# A minibinder against Janibacter protein-tyrosine-phosphatase

The target is a protein-tyrosine-phosphatase from Janibacter.

Target sequence: MSDYRITVVCTGNICRSPMGEWLLRERFEAAGLGHRVVVDSAGTTAWEEGNPADPRTIAAMHRHGHTGDYSNHRARTFDKRRFDDRDLVLAADHGHYTVLRRLAGTREAKDRIRMIRSYDPSGPKGDDLAIADPWYGDDNDFDRTYAEIDAALDGIISHVRHELGE

Starting binder: QNPLTRIRYAAMRFLRFIRDFLKENGASKADARDILEDILEEFERMLDRGETDLDSEFEIEINGRSFTFRFKYRSV

Computed backbone of the complex, before any changes:
Amino acid sequence: MSDYRITVVCTGNICRSPMGEWLLRERFEAAGLGHRVVVDSAGTTAWEEGNPADPRTIAAMHRHGHTGDYSNHRARTFDKRRFDDRDLVLAADHGHYTVLRRLAGTREAKDRIRMIRSYDPSGPKGDDLAIADPWYGDDNDFDRTYAEIDAALDGIISHVRHELGE
Amino acid sequence: QNPLTRIRYAAMRFLRFIRDFLKENGASKADARDILEDILEEFERMLDRGETDLDSEFEIEINGRSFTFRFKYRSV
């Protein structure tokens, strides 16, 4: 029975947000919360709609020891109606954050939008919370994306446990 | 498959080709990002105007060298 719903958002939904989706889902499962928390992902644009994740996204997951079959992912555009049934909407960079706030129709929906890296307790100070788009780079850029998301996972899980009264 | 979906696929294939070309020819990551974002913005403008038959040339500069690429798409 799902009690908490999370959507991870980036631009095309083939690099940063599928990686975030998979990492969060696996971490909630490992924490015994897989039956209470639903994680999905979407993009702010339709350019990649229907496409699988970038092969380099999947390769990065495998390089870091994950064994999932990520080939079923299909990119989709974020539908603002999803704010009605999302408890948390995670933005990968400030551009995504700005777009999501513009799409949100109420203060309650806006309050559900957070930057991924805001949950990294050892992360950057101030406004440097963006996860750079790795699409323009190589495997090192995807490894950096992985590390930045991974460093935020415990903070996100702690937040969600608190929201669930655990 | 509707015309917008096919145009988007063709445009993204072209952008991936240009990205790989920029990398192979020594463009910095910052320059590559700027060039590719400019090309994508041009595609966005074309689609916002309702264009479904596209024939555009893109001149890019890499470390002082100029290269020209042509994107051509016809719906029929």

All structures and changes in binding described here are predictions, not measurements.

## The first helix

It would seem that Y9R with K23N leaves predicted affinity about where it was. In the binder's first helix, Y9 only grazes target residues E49 to N51, whereas R9 hydrogen-bonds to N51. N23 loses the lysine's bond to the target's G137 backbone but also removes a positive charge near target R56. These effects may cancel. The starting design remains the parent sequence, the best so far, on which each step builds.

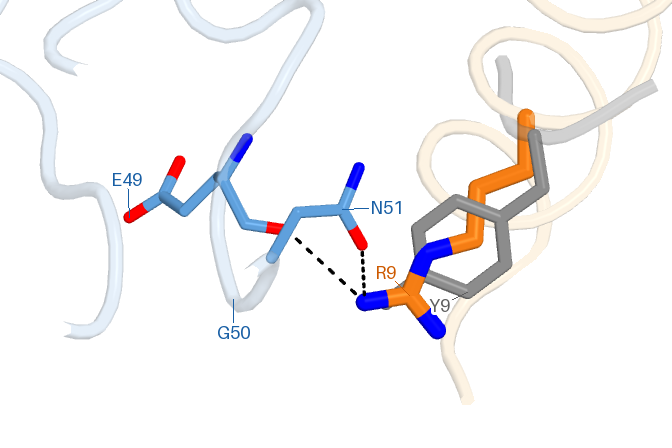
Y9R beside target E49, G50 and N51, with the old side chain gray, the new one orange and target residues blue. Here and below, any dashes link polar atoms that lie close in one sampled model; the discussion ignores those that don't recur across predictions.

Were the binder to take on R19A and L47F, the predicted result would be a large loss of binding. Binder R19, despite the like charge of target R56 nearby, lies against target W135 and hydrogen-bonds to its backbone, which an alanine side chain cannot do. Binder L47, in the second helix, touches target W47, where phenylalanine may be too bulky. The variant cannot be placed reliably, and both substitutions are dropped.

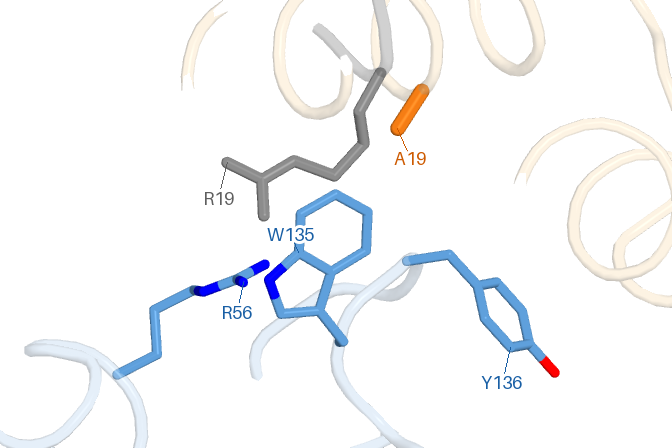
R19A with target R56, W135 and Y136.

## Around the target's W47 and Y136

The A32K, N63K variant's predicted grip is tighter than before. In the second helix, A32 has no lasting contact, while the longer lysine just reaches target Y136. Loop position 63 stays clear of the target throughout. Binder E37 also settles against Y136, although K23 loses its backbone bond. Closer engagement of Y136 may explain the gain, and this variant becomes the parent sequence.

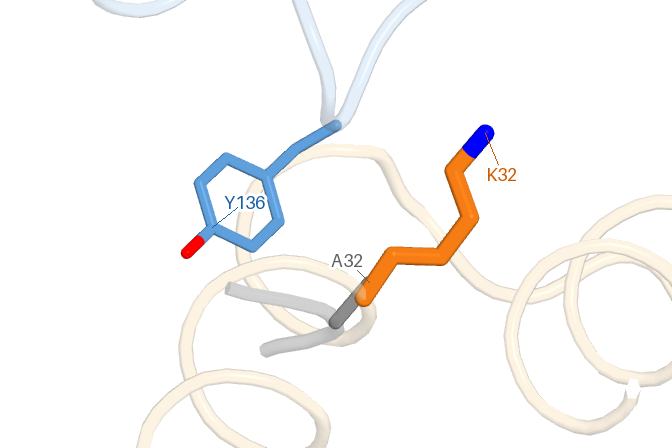
A32K beside target Y136.

For R8L with M12L, predicted binding is much lower. In the parent sequence, R8 rests against target A46 and W47, and M12 against W47 and E48. Leucine is shorter and branched, so it may follow this surface poorly. With no dependable model of the complex, neither substitution can be singled out, and neither is kept.

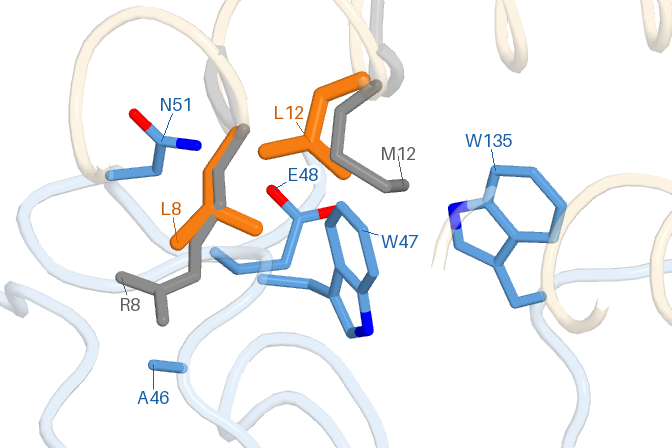
R8L and M12L, laid onto the earlier pose, with target A46, W47, E48 and W135.

It would seem that D38G with E44Q leaves predicted affinity higher. Both lie in the second helix, where position 38 stays off the target. Q44 presses against target W47 and hydrogen-bonds to it just as E44 does, so the contacts do not explain the gain. Shedding two negative charges may suit a site rich in acidic residues. Both substitutions enter the parent sequence.

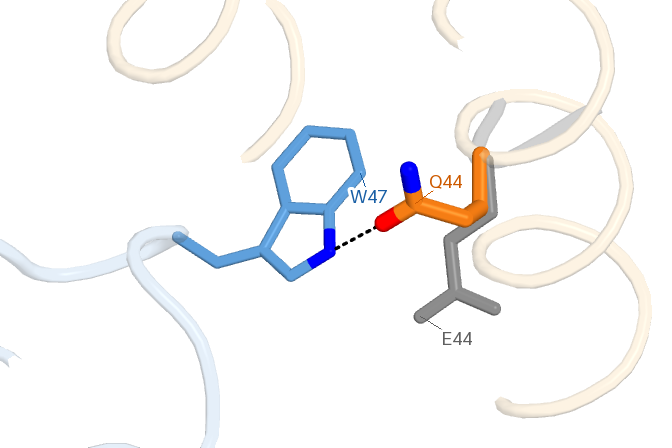
E44Q beside target W47.

## The face of the second helix

Were the binder to take on L36Y and F43D, the predicted result would be a severe loss of binding. Binder L36 nestles against target W135 and Y136, and F43 against W47. Tyrosine may crowd the first spot, while aspartate puts a charge where a nonpolar ring meets the tryptophan. No convincing bound arrangement emerges, and the pair is discarded.

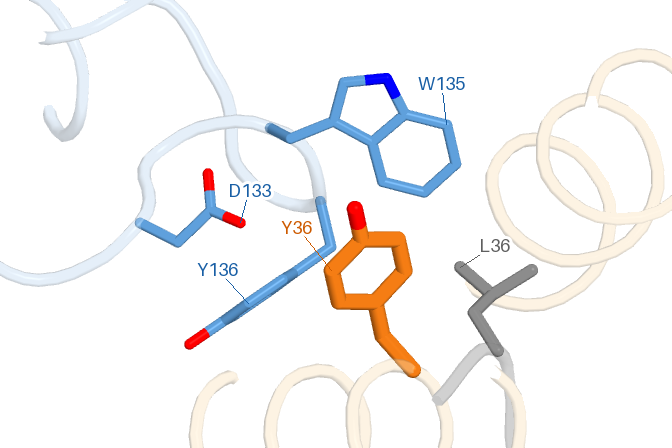
L36Y with target D133, W135 and Y136.

The E37K, F43A variant's predicted grip is looser than before. K37 lies against target Y136 as the glutamate does, and A43 still touches W47. Alanine offers far less surface than phenylalanine, a plausible cost, though the charge reversal at 37 could contribute. The parent sequence stays.

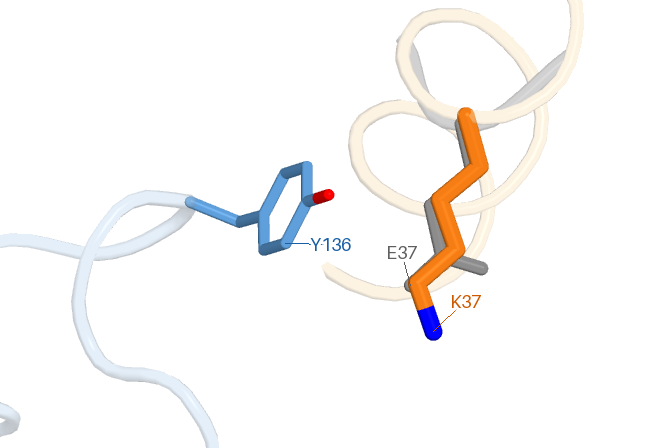
E37K beside target Y136.

For E37A with Q44K, predicted binding is far lower. A37 only brushes target Y136, and K44 scarcely reaches W47, losing the glutamine's hydrogen bond. Binder A11 also leaves W47, while R19 trades its bond to the W135 backbone for a salt bridge with target D54. The binder appears to loosen at both aromatic patches, and neither substitution is retained.

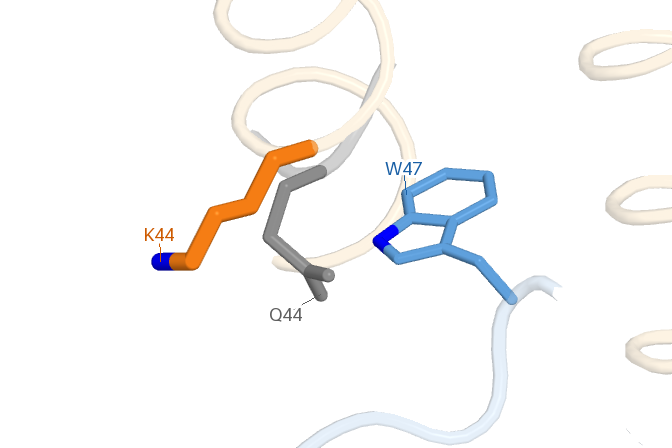
Q44K beside target W47.

It would seem that R8H with F43L leaves predicted affinity lower. H8 preserves the contacts with target A46 and W47 and adds a hydrogen bond to the A46 backbone. However, L43 hardly meets W47, and binder Y9 loses a bond to the target's E49 backbone. As with F43A, a smaller side chain at 43 may cover the tryptophan less well. The pair is set aside.

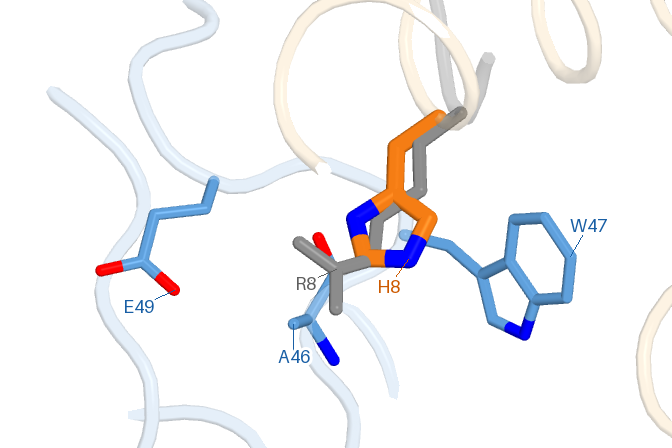
R8H with target A46, W47 and E49.

## Beside the target's W135 loop

Were the binder to take on K23R and K32H, the predicted result would be weaker binding. Neither residue at 23 holds on to the target. In the parent sequence, K32 now hydrogen-bonds to the target's Y136 backbone, but the shorter histidine merely skims that residue. R19 also loses its bond to W135. Losing these backbone bonds is a likely cause, and the parent sequence is unchanged.

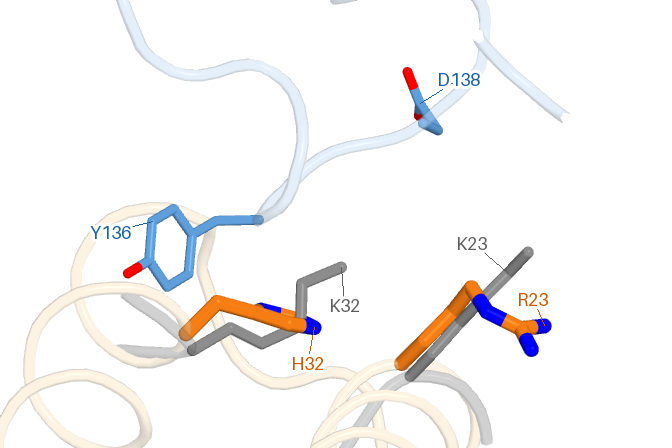
K32H and K23R with target Y136 and D138.

The K29R, L36F variant's predicted grip is much looser than before. In the second helix, R29 keeps the salt bridge to target D141 but approaches the positive target R144. F36 still meets W135 and Y136, yet binder Y9 and Q44 lose their hydrogen bonds to E49 and W47. Repulsion, or a bulkier ring shifting the binder, could be responsible. Neither substitution is kept.

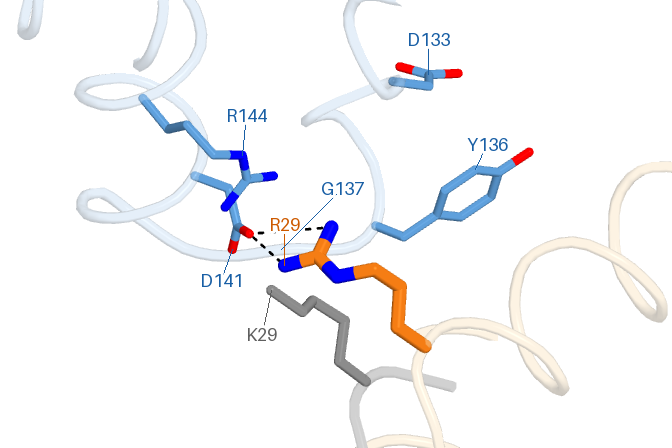
K29R with target Y136, D141 and R144.

## Opposite the target's E48

For M12F with R16L, predicted binding is sharply lower. Binder M12 spans target W47 and E48, and R16, a helical turn away, forms a salt bridge with E48. Leucine cannot pair with that charge, and a rigid phenyl ring may fit less easily than flexible methionine. The variant's position on the target is uncertain, and it is dropped.

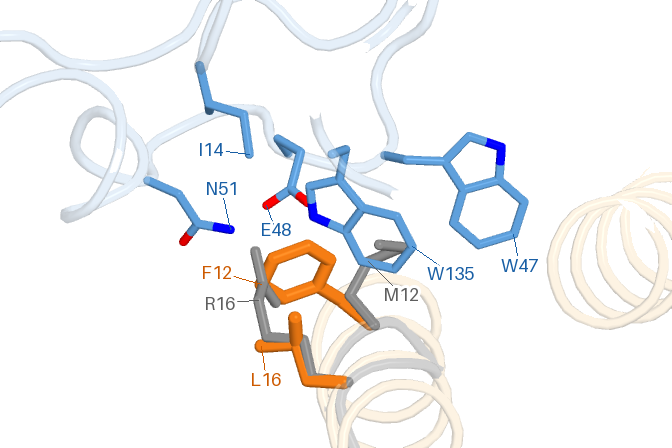
M12F and R16L, laid onto the earlier pose, with target W47, E48 and W135.

It would seem that R16M with F43D leaves predicted affinity far lower. Methionine is long like arginine but cannot form the salt bridge to target E48, and aspartate removes the ring beside W47. Again no trustworthy complex emerges. Each change resembles an earlier setback, but their separate costs are unknown, and the parent sequence stands.

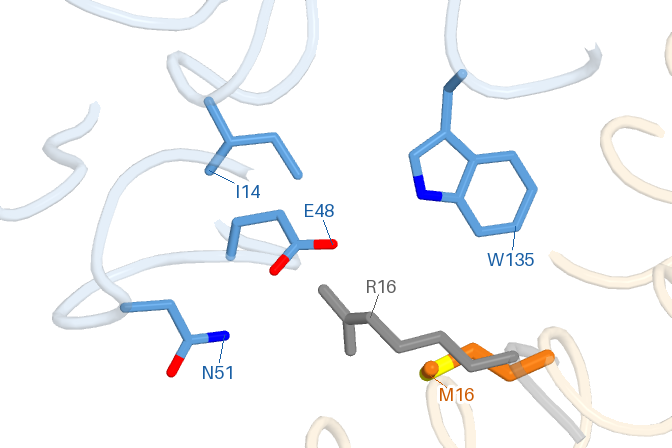
R16M with target I14, E48 and W135.

## Facing the target's Y136

Were the binder to take on L36F and E37Y, the predicted result would be a large drop in binding. F36 keeps contact with target W135 and Y136, while Y37 leaves Y136 to hydrogen-bond with D133. Binder K32 gains packing against Y136, but Y9 loses its bond to E49. Every variant with an aromatic residue at 36 has fared badly, suggesting limited room, though each carries a second change. This pair is discarded.

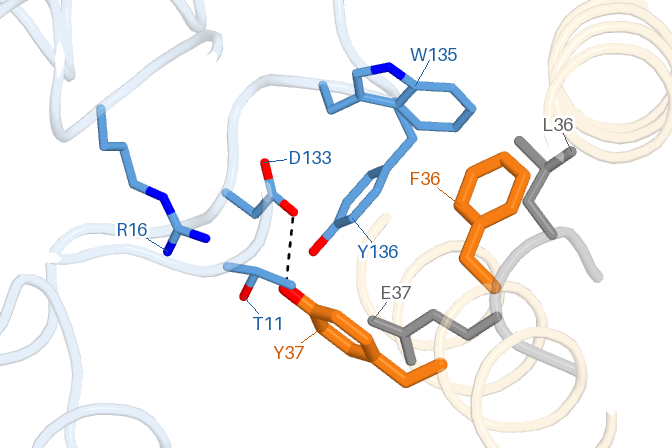
L36F and E37Y with target D133, W135 and Y136.

The R33K, E37D variant's predicted grip is tighter than before. K33 lies along target Y136 as the arginine does. D37, one carbon shorter than glutamate, turns a packing contact with Y136 into a hydrogen bond. That bond may outweigh the loss of Y9's bond to E49, although the substitutions are not tested apart. Both join the parent sequence.

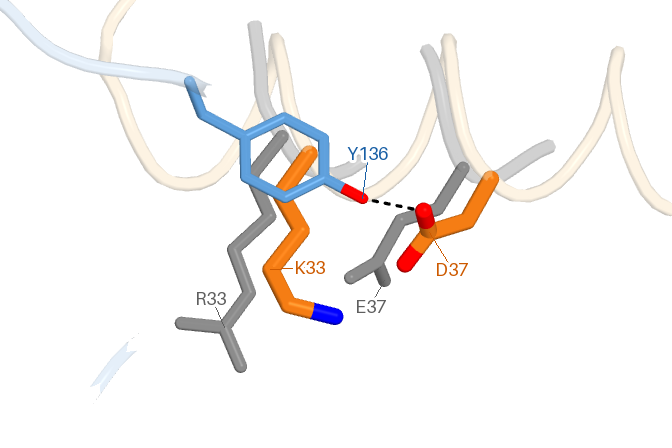
R33K and E37D beside target Y136.

## The edge of the first helix

For Y9K with A10S, predicted binding is essentially steady. K9 grazes target N51 just as the tyrosine does, and position 10 stays out of contact. Together with the Y9R step, this suggests a tolerant edge of the interface. The parent sequence is retained.

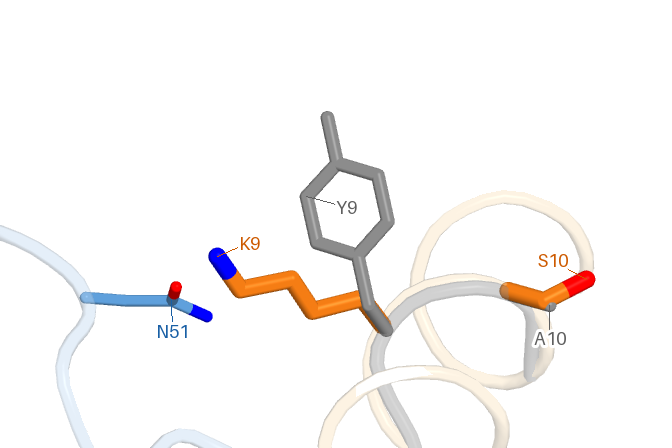
Y9K and A10S with target N51.

## What the target favors

The best design carries A32K, R33K, E37D, D38G, E44Q and N63K. It is predicted to bind far better than the starting design, with a confidently modelled interface.

Final binder: QNPLTRIRYAAMRFLRFIRDFLKENGASKADKKDILDGILEEFQRMLDRGETDLDSEFEIEIKGRSFTFRFKYRSV

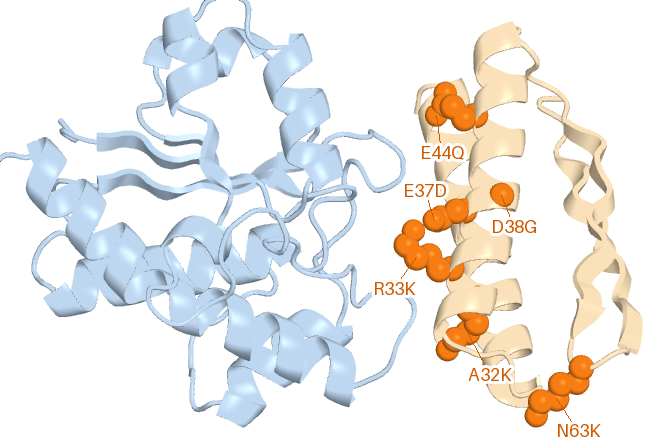
The final complex, with the target pale blue, the binder pale orange and side chains that differ from the start as orange spheres.

The predictions favor a binder that encloses two aromatic patches, though paired substitutions leave each position's share uncertain. Around target W47, they favor long side chains at binder R8 and M12, nonpolar contact from A11, L40, F43 and L47, and a neutral hydrogen-bonding partner at Q44. At target W135 and Y136, they favor leucine at 36, K33 alongside the tyrosine, a short hydrogen-bond acceptor at D37, and R19 and K32 reaching the backbone. Positive charges at binder R16 and K29 pair with target E48 and D141.

Position 9 appears forgiving. The predictions argue against shrinking or charging F43, placing aromatic residues at 36, putting lysine at 44, or replacing the first helix's contacting arginines with nonpolar side chains.